Interviewer: We start from a 68-residue minibinder aimed at a PAC2 family protein from Propionibacteriaceae, whose sequence here may be just one domain.
Target: MLDPAELFNPEPHLESDEYPQPDGERPTLLITLGGYGDAGEAQELIGRQLSERLANHKLGTFDIDQLYDYAGQRPQIIFDRDHFTDYQKPEIALHKVTDDAGAGFFWLSGPEPALQWERMIASIEHVMDGFDIGRVLILQAVPAPTPHTRPIHVSGFASDPVLLGDRDGLPGTFQMSSPFIGLLTLRLGEHGKDVIGLAAHVPYYVAESGYPDAAIALLQQASSVSGLALPSDGSLAQSSETVNQTIEQQVAASAEAQQVVARLEQQYEQYMSHRQITPRANVPTAEEIGAEVEEFLKGLDDGDQPTD
Starting binder: GLSYVPRVDEENGLVEVDIDFEDDEGRTVDVILKIPFEYLGDLDDPDLVASNIAFIVPIVVLYILAFQ

Modelled complex:
């Protein structure tokens, strides 16, 4: 493995920007490292809120050329008649931020690393040790079969499940292609760091556009978990009102959309009310279960047919 | 499209669901989802259990797709 410390390029005055006092609470590292799709543009909206509303400055950047898959996700550039201009350079950057109450925290933002995951994690850990960071809070949003008319559900994951307290995870065990934050959580947990991840569930039918309520829910829950004062008001709250009005107008104009929302509302309320039960002898058959799930997924995918 | 086949595992107190779906690039993804009975509501009510599985499966599928 190449030296992990060489991935991080500090700004010229990093050492003067302050290390926490030894007798203080260890600071939080907030992470918004993109994922597939950034549901509801939640990380983008969070990043805008933090950078525009809170005093902040960059501490350094990670060497993007070693971490980024340019062929897989090409950065944008403007072609102006006969020349190129305005290349949008991807950047993975560490910031020092001051919350609304004057407390300092660290913020790591940028695209998900595509390469050198073990080295990048070791580099993040070296940076964390240098700033005496003992707690990581990962913010993300995912599409979900939930309605826009109910509170945003936020599920959690952690390096140690006790860190979640009463916060829900996902309701099952499954194998998946690992995201970077999955390996990050495992490796940091192996080295005694506390990692908590929060996933806002964004209604799938609004997941590919800006959905401010996801960012608001994540900022509020991040504040509750960390004790930080992260703002979710202002232009973000105004955008929430505008987006919700637009969704309501679209739903009001479509009987089909109204039926989808009503079904999602019923399933959301049913699931939230009846998750826990003592096992009993009369478990449903595979055939009974399969019929109901195919009917639900028909509503998501429109025209899908059972394969059995 | 999406297909799945649930199986009851009474010994371990869970339902296994074999899920087969396509990602955004048309590649097939095969997943085994293990759902503890505690997430399934009243086990004496098969319509409720099926409804809960029908809600859980898309949550997991969409979560996996978010990180493809």
């Amino acid at each position: 493995m190449l030296d992990p410390a060489e991935l991080f390029n500090p700004e010229p005055h990093l050492e003067s920007d302050e290390y926490p006092q030894p007798d203080g609470e260890r600071p939080t590292l907030l992470i918004t490292l993109g994922g597939y799709g950034d549901a509801g543009e939640a990380q983008e909206l969070i990043g805008r809120q933090l950078s525009e509303r809170l005093a902040n400055h960059k501490l350094g950047t990670f060497d993007i050329d070693q971490l980024y898959d340019y062929a897989g996700q090409r950065p944008q550039i403007i072609f102006d008649r006969d020349h190129f201009t305005d290349y949008q350079k991807p950047e993975i950057a560490l910031h020092k931020v001051t919350d609304d109450a004057g407390a300092g925290f660290f913020w790591l933002s940028g695209p998900e690393p595509a390469l050198q995951w073990e080295r990048m994690i070791a580099s993040i850990e070296h940076v964390m040790d240098g700033f005496d960071i003992g707690r990581v809070l990962i913010l993300q949003a995912v599409p979900a079969p939930t309605p826009h008319t109910r509170p945003i559900h936020v599920s959690g994951f952690a390096s140690d499940p006790v860190l979640l307290g009463d916060r829900d995870g996902l309701p099952g065990t499954f194998q998946m292609s690992s995201p970077f934050i999955g390996l990050l959580t495992l490796r940091l947990g192996e080295h005694g760091k506390d990692v908590i991840g929060l996933a806002a569930h964004v209604p799938y039918y609004v997941a590919e556009s800006g959905y401010p309520d996801a960012a608001i829910a994540l900022l509020q829950q991040a504040s509750s978990v960390s004790g930080l004062a992260l703002p979710s008001d202002g232009s973000l709250a105004q955008s929430s009102e505008t987006v919700n009005q637009t969704i309501e107008q679209q739903v009001a104009a479509s009987a089909e959309a109204q039926q989808v929302v009503a079904r999602l509302e019923q399933q959301y309320e049913q699931y939230m009310s009846h998750r826990q039960i003592t096992p009993r002898a009369n478990v449903p058959t595979a055939e009974e279960i399969g019929a109901e799930v195919e009917e639900f997924l028909k509503g998501l995918d429109d025209g899908d047919q059972p394969t059995d | 499209g999406l297909s799945y086949v649930p199986r009851v595992d009474e010994e371990n107190g869970l339902v296994e669901v074999d899920i087969d779906f396509e990602d955004d690039e048309g590649r097939t993804v095969d997943v085994i989802l293990k759902i503890p009975f505690e997430y399934l509501g009243d086990l004496d009510d098969p319509d409720l259990v099926a409804s809960n599985i029908a809600f859980i499966v898309p949550i997991v599928v969409l979560y996996i797709l978010a990180f493809q």
How does the starting design sit?

Designer: Mostly through one long helix, running from about Pro46 to Phe67. Its middle and far end lie on a greasy surface formed by the target's Pro145, Pro171, Phe174, Tyr271 and Met176. Near its start, Ile53, Ala54 and Val57 face the target's Ile289 and Val293, where the binder's first strand also packs through Tyr4. A loop around Tyr39 adds backbone hydrogen bonds to the target's His274, Arg275 and Gln276. Nobody has made or tested any of these binders: the structures are modelled, and every effect on binding is a prediction.

Interviewer: Begin with that loop. How does Y39L affect how well the binder recognises the target?

Designer: Recognition is predicted to stay essentially the same. Tyr39 packs on the target's Pro171, and Leu39 still does. The loop's backbone hydrogen bonds to His274, Arg275 and Gln276 disappear from the model, yet the ranking barely moves. My inference is that an apolar surface against Pro171 is enough here, with or without an aromatic ring. The parent stays as it is.

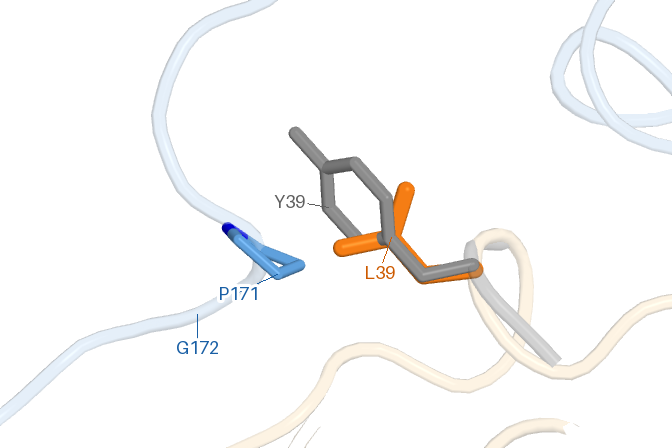
Y39L near the target's Pro171 and Gly172, with the old side chain in gray, the new one in orange and the target's residues in blue. The close-ups each come from a single predicted structure, whose polar contacts are dashed; a bond that most other predictions lack is treated as absent in the text.

Interviewer: Now the helix. Is the I53S variant a stronger or a weaker candidate for binding?

Designer: Much weaker, by prediction. Ile53 packs on the target's Ile289 and Val293; Ser53 hardly reaches either. Serine is small and polar, so it probably leaves this greasy patch poorly filled. Some loop contacts go too, including the backbone bonds from Glu38 and Gly41, but Y39L loses those same two without a penalty. The swap is dropped.

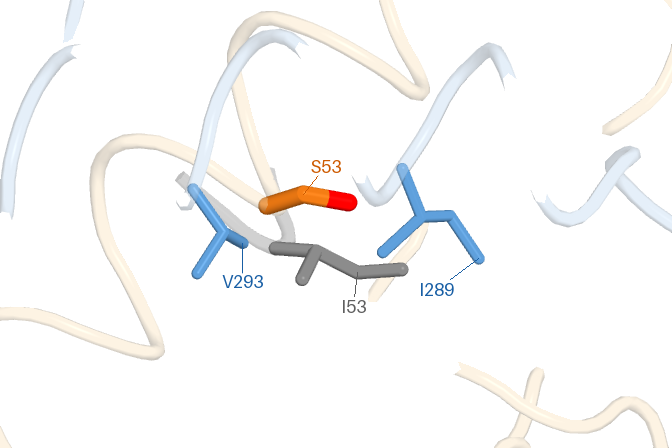
I53S beside the target's Ile289 and Val293.

Interviewer: Is complex formation favoured or disfavoured by Y4L, on the first strand?

Designer: Neither; the predicted effect is nil. Tyr4 packs on the target's Ile289, Gly290, Val293 and Glu294, and its side chain hydrogen-bonds to the backbone of Gly290 and Val293. Leu4 keeps only the packing on Val293. Losing that much without a change in rank suggests the tyrosine's polar contacts count for little here. The parent keeps Tyr4.

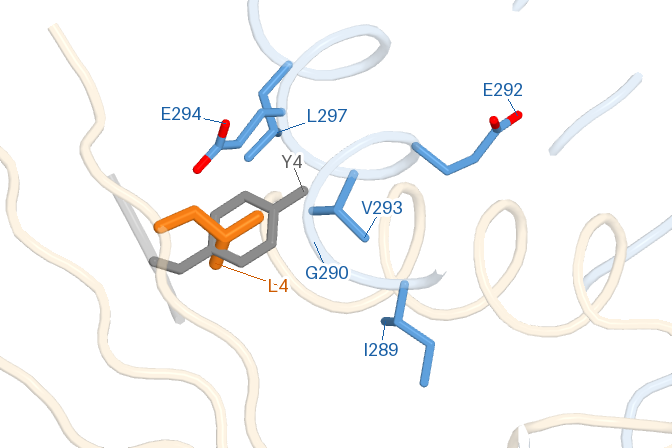
Y4L among the target's Ile289, Gly290, Glu292, Val293, Glu294 and Leu297.

Interviewer: Back to the loop. Claim: the Y39G variant is a better binder than the parent. Agree or disagree?

Designer: Disagree; it is predicted to bind worse. Tyr39's packing on the target's Pro171 vanishes, and Gly39 merely grazes Tyr271. The backbone bonds lost around the loop are the ones Y39L also gives up, so they don't separate the two variants. The likelier reason is that glycine has no side chain to cover Pro171, though a hydrogen bond from Gln68 to the target's Ser177 is lost as well. The parent is unchanged.

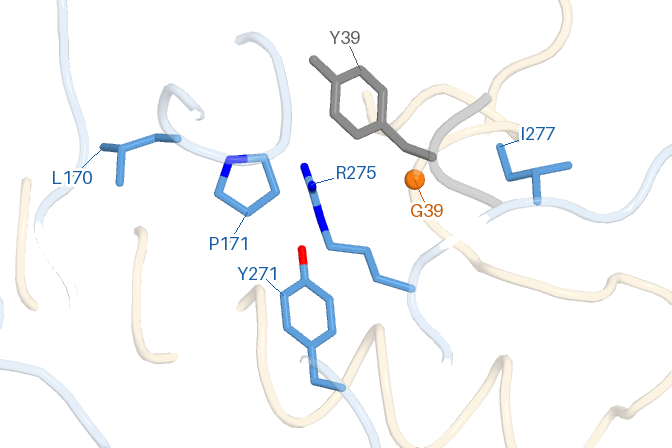
Y39G near the target's Leu170, Pro171, Tyr271, Arg275 and Ile277.

Interviewer: Is I32Y, on the third strand, something I'd regret ordering, binding-wise?

Designer: Not really; predicted binding is unchanged. Ile32 only skims the target's Thr173, Phe174 and Gln175, and so does Tyr32. The binder's pose shifts a little and Tyr4 loses its contacts with Gly290, but the added bulk seems to find nothing new to hold. The swap isn't kept.

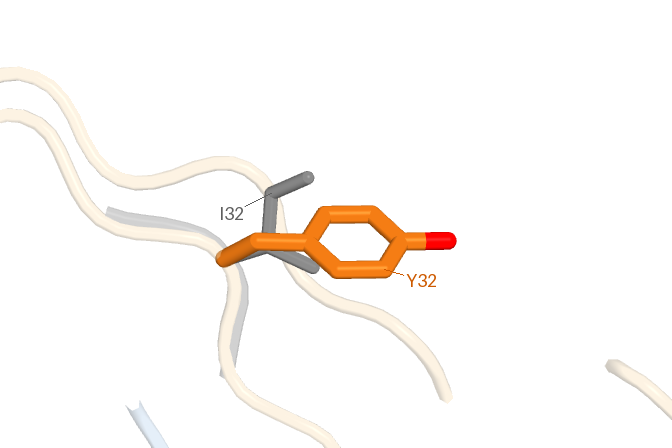
I32Y on the third strand, where no target residue is close enough to be drawn.

Interviewer: What does I64Y, near the end of the helix, do to recognition?

Designer: Recognition suffers badly, according to the prediction. Ile64 packs on the target's Phe174, while Tyr64 loses that contact and lies on Met176 instead. I infer that the larger, more polar side chain doesn't suit the space beside Phe174. The parent keeps Ile64.

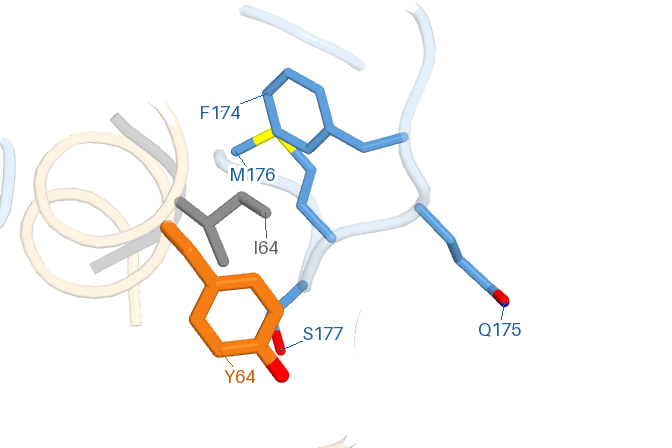
I64Y near the target's Phe174, Gln175, Met176 and Ser177.

Interviewer: Would the P58M variant, changed in mid-helix, be a stronger or a weaker candidate?

Designer: Stronger, the prediction says. The contacts don't explain why: Pro58 packs on the target's Pro145, Phe296, Leu297 and Leu300, and Met58 holds on to Pro145 alone. Tyr4 and Pro6 also lose some packing on the first strand. So the gain is real in the ranking but unexplained at the interface. P58M is carried forward, and this variant is the new parent.

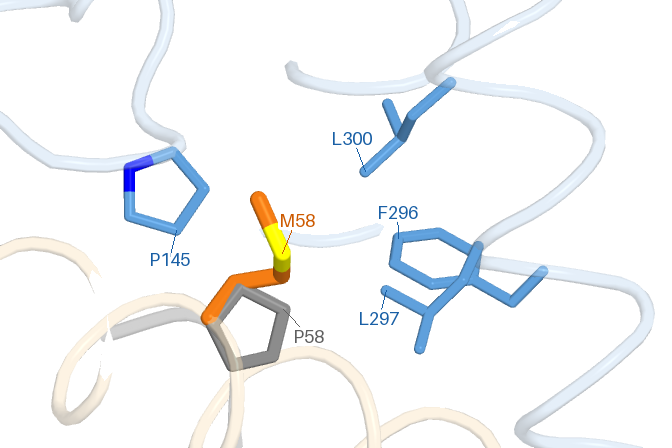
P58M near the target's Pro145, Phe296, Leu297 and Leu300.

Interviewer: With Met58 in place, does Y4L favour or disfavour complex formation?

Designer: Neither, by prediction, just as in the earlier background. Tyr4 now packs on the target's Val293 and Leu297; Leu4 keeps Val293 and lets go of Leu297. Elsewhere, Glu38 gains packing on Ile277. Either apolar-faced side chain seems to serve at this position. Tyr4 stays.

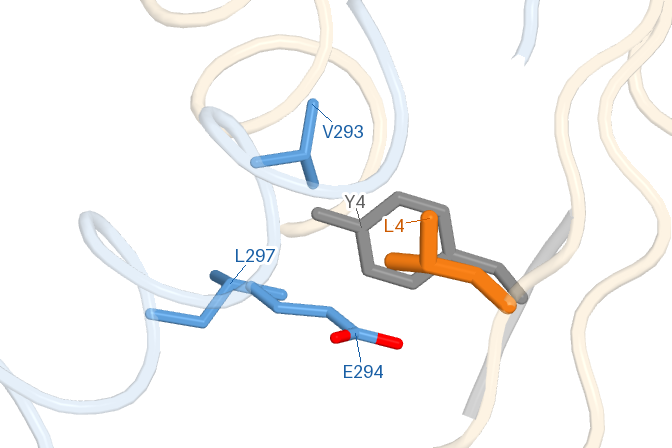
Y4L, in the Met58 background, near the target's Val293, Glu294 and Leu297.

Interviewer: Claim: the L48T variant, near the start of the helix, is a better binder than the parent. Agree or disagree?

Designer: Disagree; the two are predicted to be about equal. Leu48 packs on the target's Gln270 and His274. Thr48 gives up His274 but adds a hydrogen bond to Gln270, a polar partner that threonine can satisfy. One plausibly offsets the other. The parent keeps Leu48.

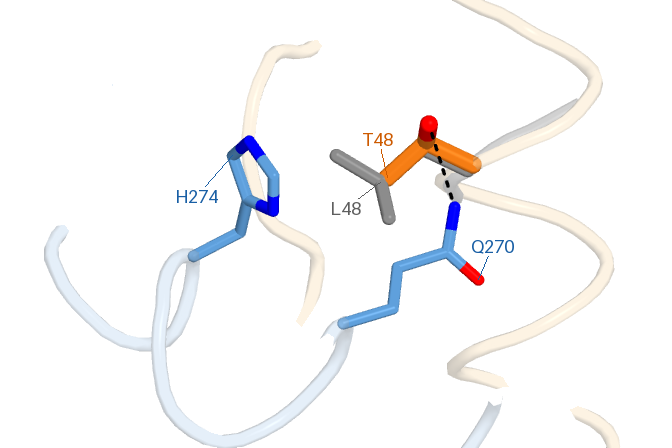
L48T beside the target's Gln270 and His274.

Interviewer: Would I regret ordering I53L?

Designer: Not on these predictions; binding looks unchanged. In this parent Ile53 lies only lightly against the target's Ile289, and Leu53 touches Ile289 and Val293 just as lightly. Leucine is as greasy as isoleucine and the same size, which fits with I53S being the costly change here. The swap is not adopted.

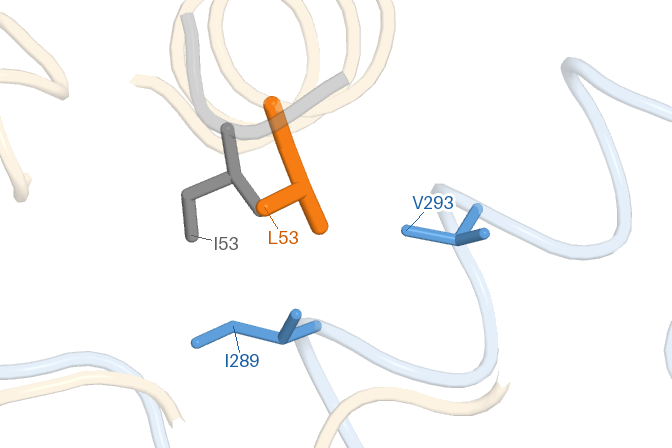
I53L beside the target's Ile289 and Val293.

Interviewer: How does I59T, right next to Met58, affect recognition?

Designer: Recognition improves, by prediction. Ile59 packs on the target's Pro145 and Pro171, and Thr59 keeps only Pro145. A lost contact can't account for a gain, so the cause remains open. What it does suggest is that this spot tolerates a more polar side chain. I59T joins P58M in the new parent.

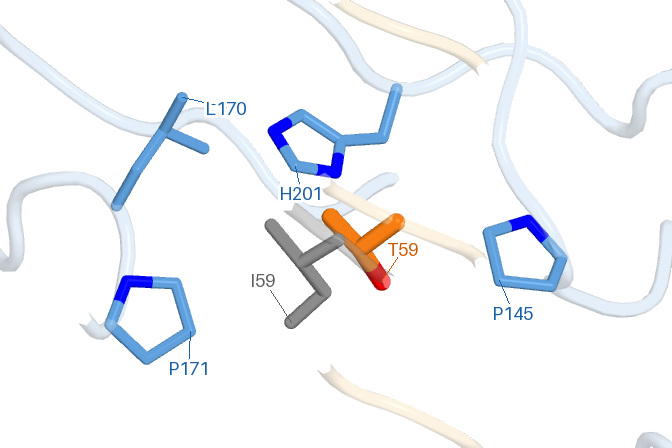
I59T near the target's Pro145, Leu170, Pro171 and His201.

Interviewer: Is the E10P variant, in the loop after the first strand, stronger or weaker?

Designer: Neither; it is predicted to be equivalent. Glu10 packs on the target's Val283, whereas Pro10 packs on Gly290. One modest contact replaces another, and the negative charge appears to contribute little. Glu10 remains.

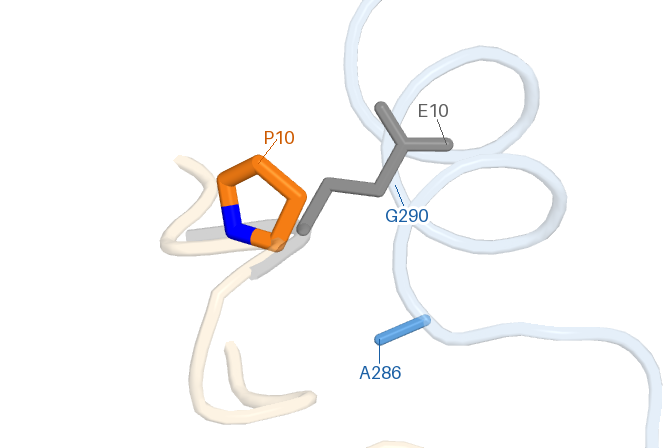
E10P near the target's Ala286 and Gly290.

Interviewer: Is complex formation favoured or disfavoured by P46E, where the helix begins?

Designer: Neither, as far as the prediction goes. Pro46 has no steady contact with the target, and nor does Glu46. The pose shifts, costing Tyr4 its packing on Leu297 and Ile53 its packing on Val293, while Asp47 moves away from the like-charged Glu292. Those changes may cancel out. The parent stands.

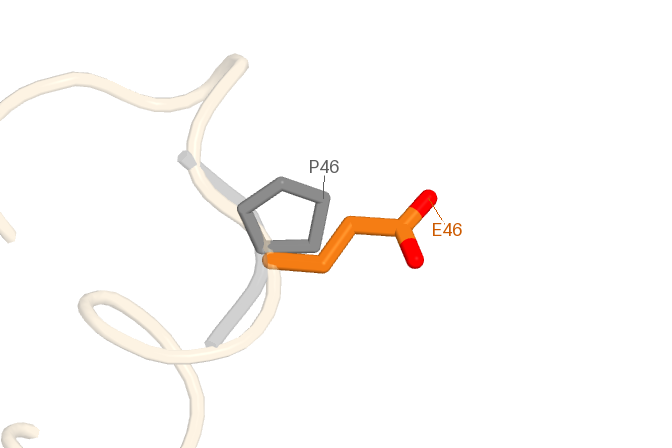
P46E at the start of the helix, with no target residue close enough to be drawn.

Interviewer: Claim: the A66S variant, near the helix's far end, beats the parent. Agree or disagree?

Designer: Disagree; the prediction puts them level. Ala66 packs on the target's Val142, and Ser66 does the same while also reaching Pro143. The two side chains are both small, so the fit hardly changes. Ala66 stays.

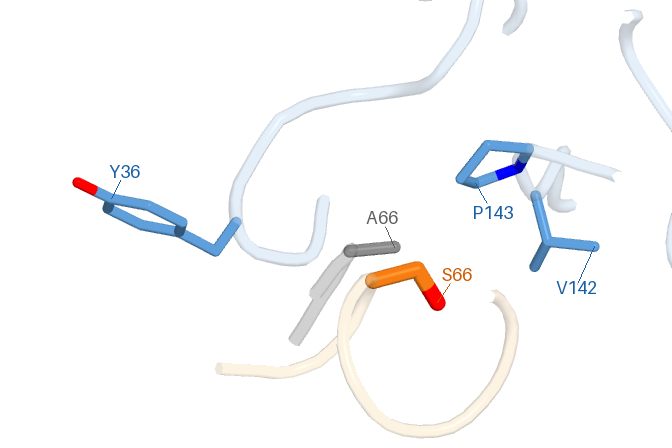
A66S near the target's Tyr36, Val142 and Pro143.

Interviewer: Is Y63F a swap I'd regret?

Designer: No, though you'd gain nothing either: predicted binding is unchanged. Tyr63 packs on the target's Val142, Leu170, Phe174 and Met176, and Phe63 packs on all four. The aromatic ring seems to do the work, with the hydroxyl dispensable. The parent keeps Tyr63.

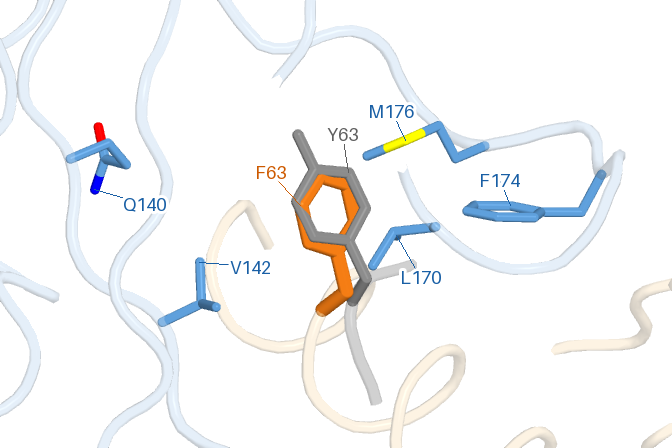
Y63F among the target's Gln140, Val142, Leu170, Phe174 and Met176.

Interviewer: And E38Q, in the loop beside Tyr39: what happens to recognition?

Designer: It is predicted to look essentially the same. Glu38 only brushes the target's Arg275 and Gln276, and Gln38 only brushes Thr278. Removing the charge costs nothing visible, probably because Glu38 has no firm partner. The pose shifts, with the same losses at Tyr4 and Ile53 as in P46E. The swap is left out.

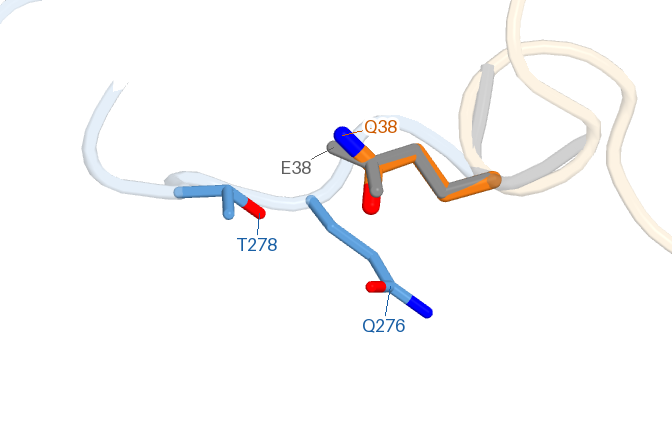
E38Q near the target's Gln276 and Thr278.

Interviewer: So which design finishes on top?

Designer: The parent carrying P58M plus I59T, which is predicted to bind better than the starting design.
Final binder: GLSYVPRVDEENGLVEVDIDFEDDEGRTVDVILKIPFEYLGDLDDPDLVASNIAFIVMTVVLYILAFQ

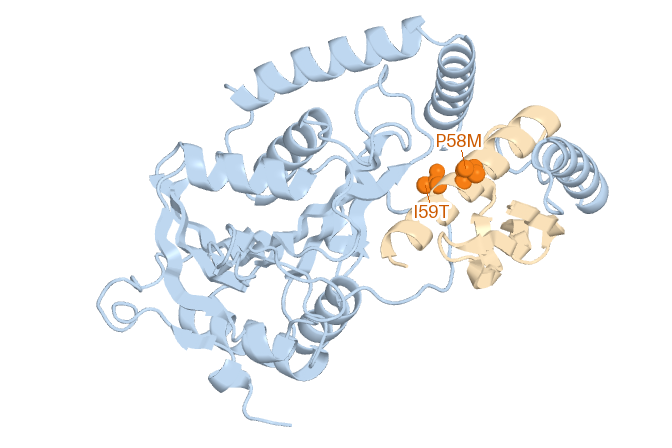
The whole final complex, with the target in pale blue, the binder in pale orange and the side chains that differ from the start as orange spheres.

Interviewer: What, then, does this target want from a binder?

Designer: The predictions favor a mostly greasy helix. Position 53 needs an apolar side chain towards the target's Ile289 and Val293: isoleucine or leucine serves, serine costs a lot. Position 64 favors isoleucine against Phe174, and tyrosine is the one to avoid. Position 63 wants an aromatic ring among Val142, Leu170, Phe174 and Met176, with or without a hydroxyl. In the loop, position 39 needs a side chain that covers Pro171, so leucine or tyrosine but not glycine.

Interviewer: And where is there freedom?

Designer: Position 4 accepts tyrosine or leucine, 48 accepts leucine or threonine, and 66 accepts alanine or serine. Positions 10, 32, 38 and 46 hardly respond to the swaps tried. Beside Pro145, methionine at 58 and threonine at 59 are favored, though the contacts don't say why, and threonine is tested only with Met58 already present. The broader lesson is to protect the greasy core of the interface, and not to judge a swap by its number of contacts alone.